The starting design is a 123-residue nanobody (VHH) with no reliably predicted resting place on its target, a solute-binding protein family 3/N-terminal domain-containing protein from Xanthomonadaceae. Every structure and outcome here is computed, and none is measured in an assay.

The target sequence, possibly a single domain of the protein: MFIRTWLALLLLSLAACNGYPRDTEGSSERARETMRVGVSHDPPFVELRAGHDPTGSEIELVQAFARDRGYTVEWIADGHDELMTALLDYRLHMVVGGHTDDSPWKDVGWSRDFVLRDPDGTLARRRFALPPGENAWQLTLDRYLHTRERMLR

The starting nanobody: EVQLVESGGGLVQPGGSLRLSCAASGFTVNDYAMSWVRQAPGKGLEWIGRISFVGKTYYNPSLKSLVTISRDNSKNTLYLQMNSLRAEDTATYYCARVLSVIGPGDIGGLAYWGQGTTVTVSS

In silico complex, binder last:
Amino acid sequence: MFIRTWLALLLLSLAACNGYPRDTEGSSERARETMRVGVSHDPPFVELRAGHDPTGSEIELVQAFARDRGYTVEWIADGHDELMTALLDYRLHMVVGGHTDDSPWKDVGWSRDFVLRDPDGTLARRRFALPPGENAWQLTLDRYLHTRERMLR
Amino acid sequence: EVQLVESGGGLVQPGGSLRLSCAASGFTVNDYAMSWVRQAPGKGLEWIGRISFVGKTYYNPSLKSLVTISRDNSKNTLYLQMNSLRAEDTATYYCARVLSVIGPGDIGGLAYWGQGTTVTVSS
């Protein structure tokens, strides 16, 4: 009687008392954030197609990051200027695609650079745009990108 | 469940004005780019315009002087104001949420289409 009561409480305690977030399971019922990601057409890295979710190597990277963190991803399509304006207004967590080396947006928080290989084998140096001054958010992404780069070498 | 319901269509005389409504549920209209599209009887779809989620508007150049897109966040509703209506503006009018933007007139990137509201311009 007492031993069975202890076993039941111990099993419940292991699930609850350890308090460890098993984010690897990524349950939608857990308190997880939705990552709002602006997408600009920029093939082969960001491919927008009517009636379909975006695809491309940058999209795959965003999805892998979101899975690692337990985020739900919401894709926001608009003109590139509108996405960047909304990013600077803290309405998006990230903008992917459409960036140039001489960006006119001076206050953007750029991620660390990362390298992607297109289908033709060409290497491209890419980066994601982040809201300015979001240091913890930027560090979270930059750590993931750094770890990924080390794993690929 | 995302839904869009168009309303405000009907019979109007040439030269008249009409405001169409698109009531959204299941999402906040301000969080997405939204478009209006029309289809005249026996014709293909014609893009009317888009309002970006930051509120900037883009119009089909052939319709720009006749139409205005707006939204009311307190009612979660998108509007299409049409003025100086002509018989050629007879069509079913749809609103839709933008899922992709490749160019300003791309109707292939639209989803969650409403059922449409019919406007008939006749004397």

Residues are numbered sequentially along each chain, without an antibody numbering scheme. Each step modifies the incumbent, the best design so far, and is judged against it.

The first step, L99D, replaces a hydrophobic residue in the binder's CDR3 with a short acidic one. Without a dependable pose, the leucine has no contacts to describe. The predicted grip of the L99D variant on the target tightens greatly, and it becomes the incumbent. D99 rests against target A50 and hydrogen bonds to the backbone of target G51. A carboxylate can accept a hydrogen bond where a leucine side chain cannot, which may help settle CDR3 against this loop.

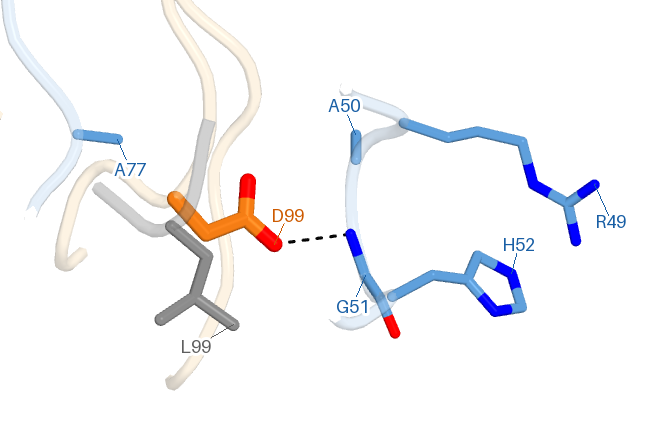
L99D beside target R49, A50 and G51, with the old side chain in gray, the new one in orange and target residues in blue. Throughout, dashed lines are the polar contacts of just the one model drawn; the text counts only contacts that most of the models share.

Next comes D31Q/K56Q. In CDR1, D31 lies against target R36 and forms a salt bridge with it, while K56 in CDR2 only grazes target E82. The pair is a predicted loss for binding and is dropped. Q31 still meets the arginine but without the salt bridge, and Q56 remains at the fringe. Losing the charge pair is a plausible cause, although neither substitution is tested alone.

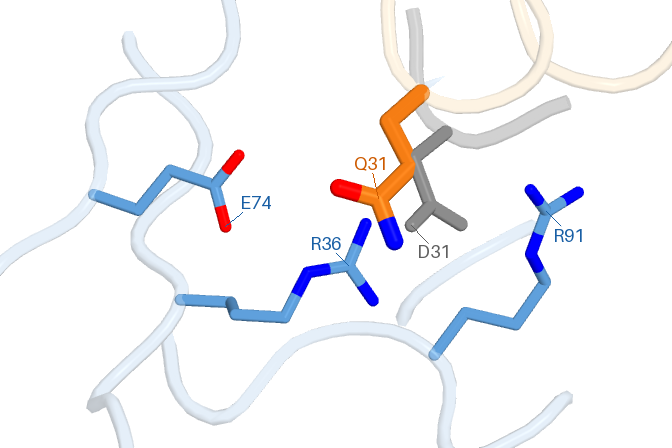
D31Q with target R36, E74 and R91.

F53H changes a central CDR2 residue. The phenylalanine contacts target I76, D78, L83, A86, R91 and L92, and its backbone hydrogen bonds to D78 and R91. Modelled binding after F53H is much weaker, so the incumbent stays. The variant can no longer be placed with confidence. Histidine's polar ring is probably a poor match for this largely hydrophobic patch.

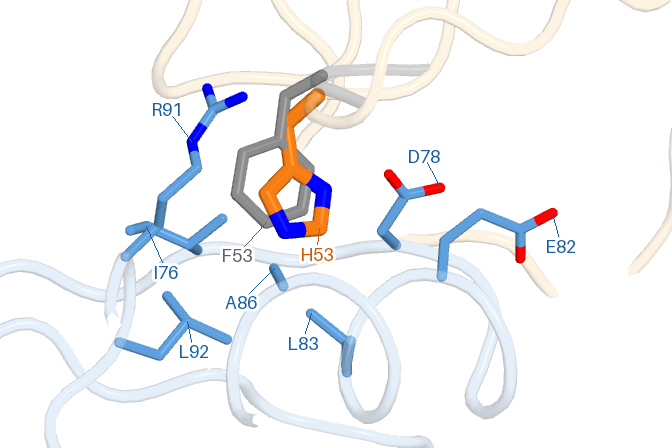
F53H among target I76, D78, L83, A86, R91 and L92.

Y32K/S100G alters two binder loops. Y32 in CDR1 hydrogen bonds to target E74 and lies across both it and its strand neighbor I76, while S100 in CDR3 touches target L48. With Y32K/S100G, the computed affinity falls sharply, and the pair is discarded. No dependable pose remains. Lysine may be unable to replace the tyrosine's flat ring and hydroxyl, and glycine may make CDR3 too flexible, but their effects cannot be separated.

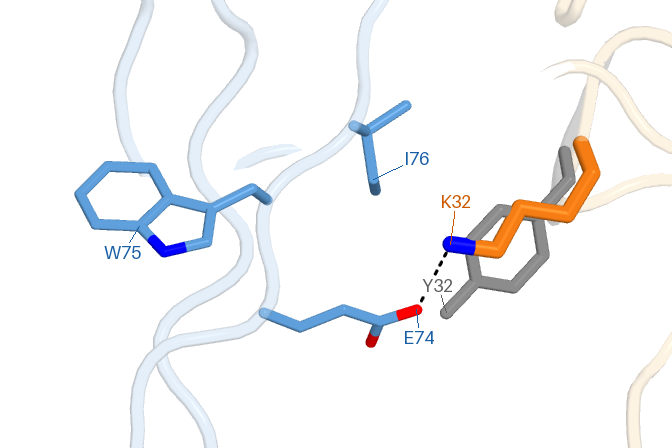
Y32K beside target E74, W75 and I76.

S52R/F53V changes adjacent CDR2 residues. S52 sits against E82 on a target helix, and F53 occupies the patch around target I76, L83 and A86. When S52R/F53V enters the incumbent, predicted binding declines steeply, so neither is kept. The binder's placement becomes uncertain. Arginine might be too bulky for the serine's space despite the nearby acid, or the short, branched valine might fit its patch poorly.

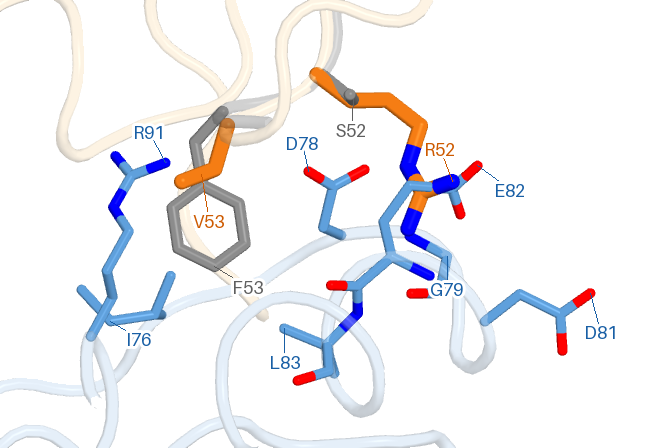
S52R/F53V, laid onto the earlier design's pose, with target I76, D78, E82, L83 and R91.

In R50N/I102N, the binder gives up a CDR2 arginine that brushes target D78 and a CDR3 isoleucine that leans on target H41. Carrying both substitutions, it is expected to attach less firmly, and the incumbent stands. N50 has no lasting contact, and N102 scarcely reaches the histidine. Elsewhere, binder F53 gains contact with target E82, but binder Y32 loses its packing against target E74 and I76. The cost may thus include a shift across the interface, with neither substitution singled out.

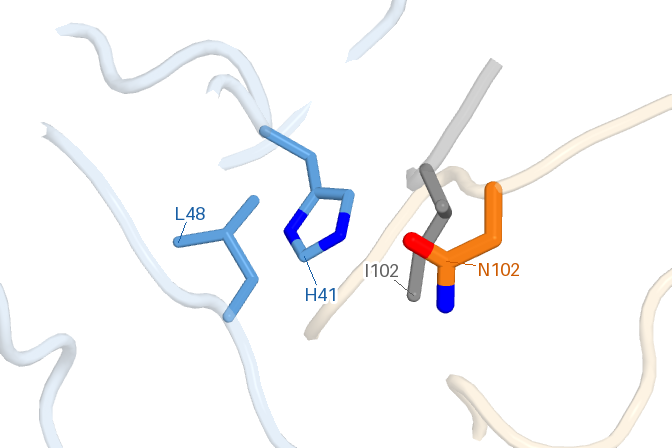
I102N near target H41 and L48.

V101S/G109Y falls within CDR3, where V101 rests on target loop residues D78 and G79, and G109 lightly touches target A50. The variant's modelled grip loosens greatly, and it is set aside. It has no trustworthy pose to inspect. Serine offers less nonpolar surface than valine, and tyrosine adds a large ring where there was no side chain, so either could be responsible.

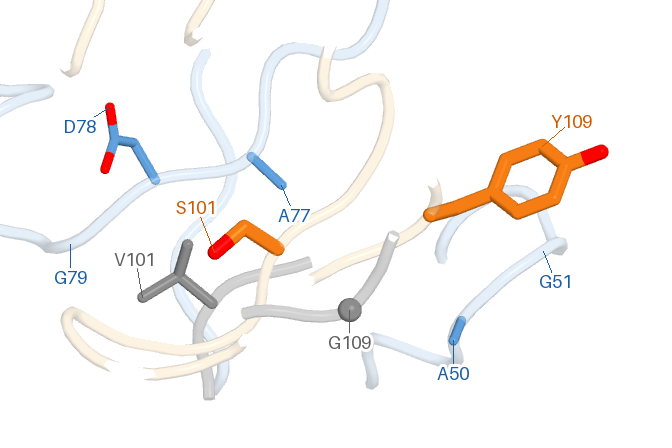
V101S/G109Y with target A50, G51, A77, D78 and G79.

F53L returns to the CDR2 phenylalanine that contacts target I76, D78, L83, A86, R91 and L92. This substitution is a large predicted gain for binding, making L99D/F53L the incumbent. L53 keeps the backbone hydrogen bonds to target D78 and R91 but packs only against D78 and A86. Binder V54 gains contact with target T85, while binder V101 loses target G79.

A residue that touches less of the target can therefore still be favored. Leucine may let CDR2 seat more comfortably against the helix, being nonpolar, unlike histidine, and longer than valine. The contacts alone do not explain the size of the gain.

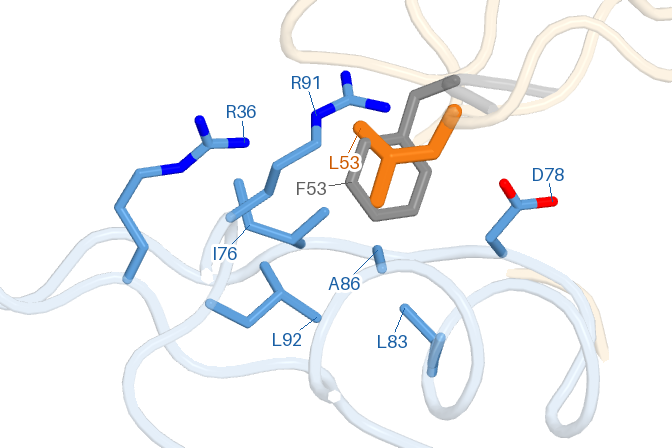
F53L among target I76, D78, L83, A86, R91 and L92.

A33G removes the methyl group from a CDR1 alanine that only skims target A77 and D78. Predicted binding after A33G is about the same, so the incumbent keeps its alanine. Glycine makes the same faint contacts, while binder R50 gains a salt bridge with target D78 and binder L53 meets target E82. The methyl group appears to matter little, and the added contacts bring no clear benefit.

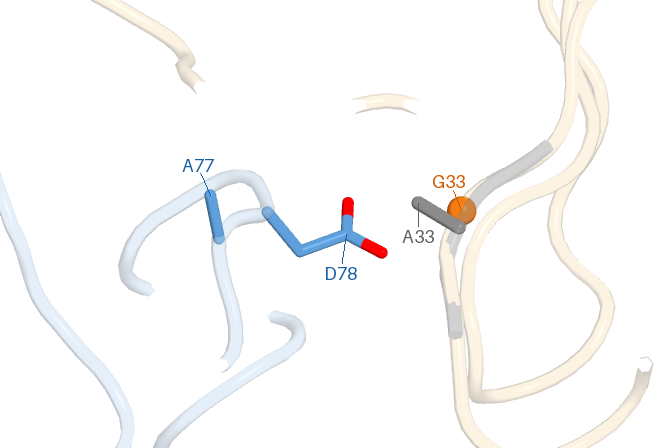
A33G beside target A77 and D78.

S100T/G108D pairs two CDR3 substitutions. S100 touches target L48, whereas G108 has no persistent partner on the target. With S100T/G108D, the predicted affinity rises, and both join the incumbent. T100 now spans target L48 and A50, D108 makes no stable contact, and binder D99 loses its hydrogen bond to the backbone of target G51. Threonine's extra methyl plausibly suits the nonpolar loop residues, but D108 could contribute through charge or loop shape, so the credit stays with the pair.

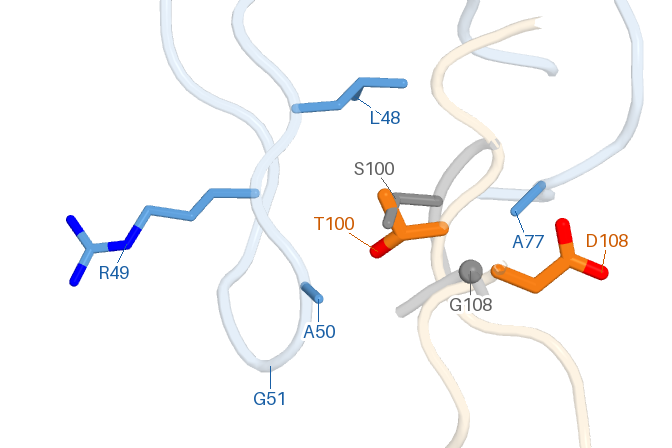
S100T/G108D with target L48, R49, A50 and G51.

G109A adds a methyl group to the CDR3 glycine that just reaches target A50. When it is introduced into the incumbent, computed binding declines, and glycine is retained. A109 now presses against target A50, while binder T100 loses its contact with that residue. The two may compete for the same surface. Limited room at position 109 would also fit the earlier result for the pair containing G109Y.

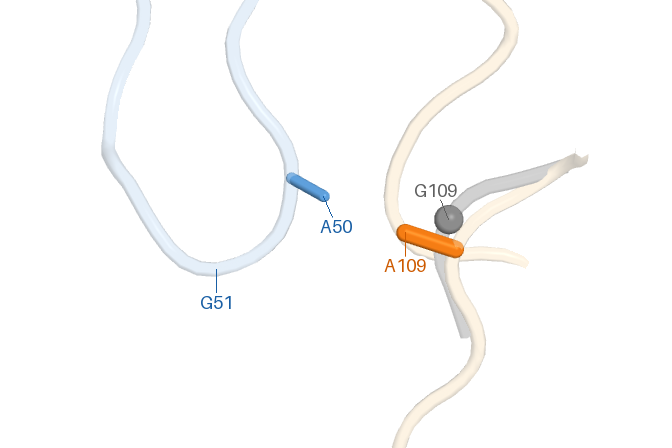
G109A beside target A50 and G51.

V101P places proline in CDR3 where valine lies against target A77 and D78. Carrying V101P, the binder is predicted to attach less firmly, so valine stays. Proline keeps both local contacts, but binder Y58 no longer packs against target E82. Binder D31 gains salt bridges with target R36 and R91 while coming close to the like charge of target E74. Proline's constrained backbone may shift the whole binder, at a cost the salt bridges do not repay.

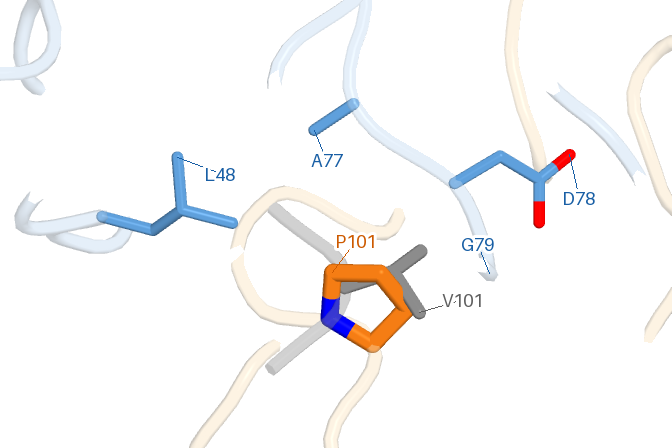
V101P with target L48, A77, D78 and G79.

S52K puts a long, positive side chain in place of the CDR2 serine that abuts target E82. The expected grip of this variant loosens drastically, and the incumbent is unchanged. No convincing pose survives. Both lysine here and arginine in the earlier pair accompany large losses, which suggests that fitting the space at position 52 matters more than complementing the neighboring acid. It also means that F53V need not have caused that pair's loss.

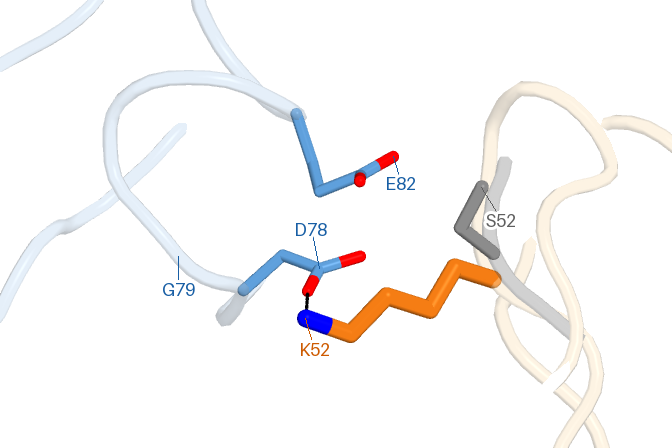
S52K near target D78, G79 and E82.

N30S shortens a CDR1 residue whose backbone hydrogen bonds to target R91. The substitution is predicted to be roughly binding-neutral and is not carried forward. S30 preserves the same bond. Because the main chain makes this contact, exchanging one small polar side chain for another probably changes little.

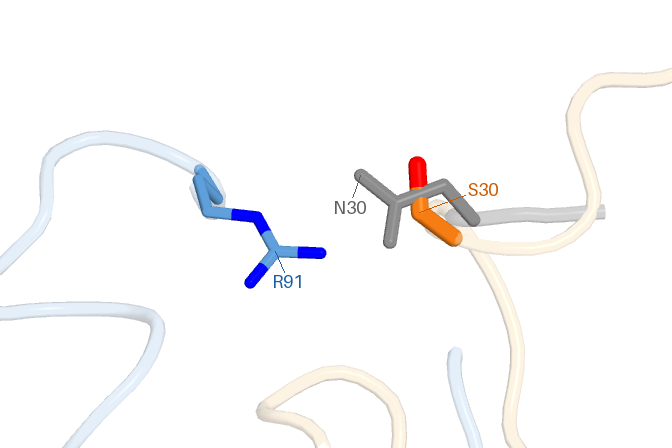
N30S beside target R91.

T100P replaces the CDR3 threonine that rests on target L48 and A50. Modelled binding after T100P is far weaker, so threonine remains. P100 leaves both partners and touches target P54 instead. Proline lacks the hydroxyl and backbone NH of serine and threonine, and its ring likely bends CDR3 away from its former seat.

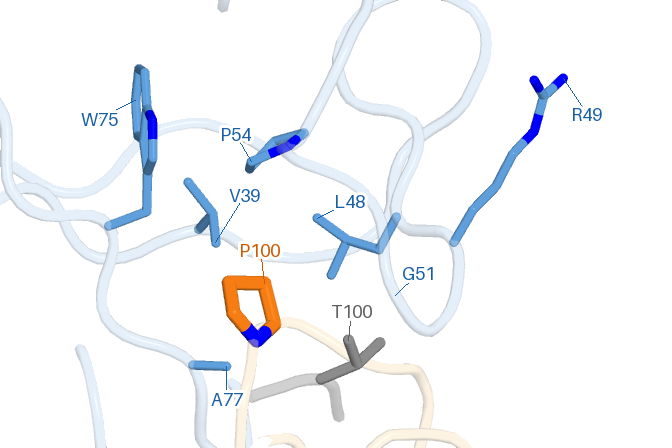
T100P with target L48, R49, G51 and P54.

The best design overall is L99D/F53L/S100T/G108D, which has a confidently modelled interface and is predicted to bind far better than the start.

Its sequence: EVQLVESGGGLVQPGGSLRLSCAASGFTVNDYAMSWVRQAPGKGLEWIGRISLVGKTYYNPSLKSLVTISRDNSKNTLYLQMNSLRAEDTATYYCARVDTVIGPGDIDGLAYWGQGTTVTVSS

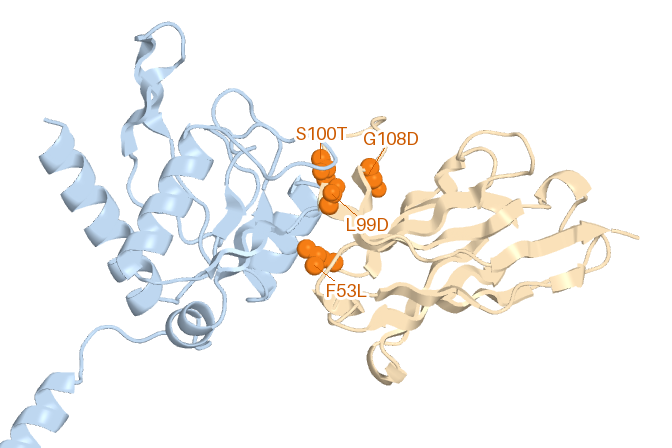
The whole final complex, with the target in pale blue, the binder in pale orange and the side chains that differ from the start as orange spheres.

The predictions favor a binder that engages this target with all three CDRs. In CDR2, they favor leucine at 53, against target D78 and A86 and with its backbone bonded to target D78 and R91, and a small serine at 52 beside target E82. Around these, binder V54 and Y58 cover the target helix, and binder R50 pairs with target D78. In CDR1, acidic D31 by target R36 and aromatic Y32 over target E74 and I76 appear worth keeping, though the evidence comes from paired substitutions. Binder positions 30 and 33 tolerate the smaller residues tried.

In CDR3, the predictions prefer aspartate to leucine at 99, even though its initial hydrogen bond does not persist. They also favor threonine at 100 against target L48 and A50, introduced together with aspartate at 108, as well as valine at 101 against target A77 and D78 and, less certainly, a nonpolar residue at 102 against target H41. They disfavor long basic side chains at binder position 52, histidine at 53, proline at 100 or 101, and added bulk in place of glycine at 109.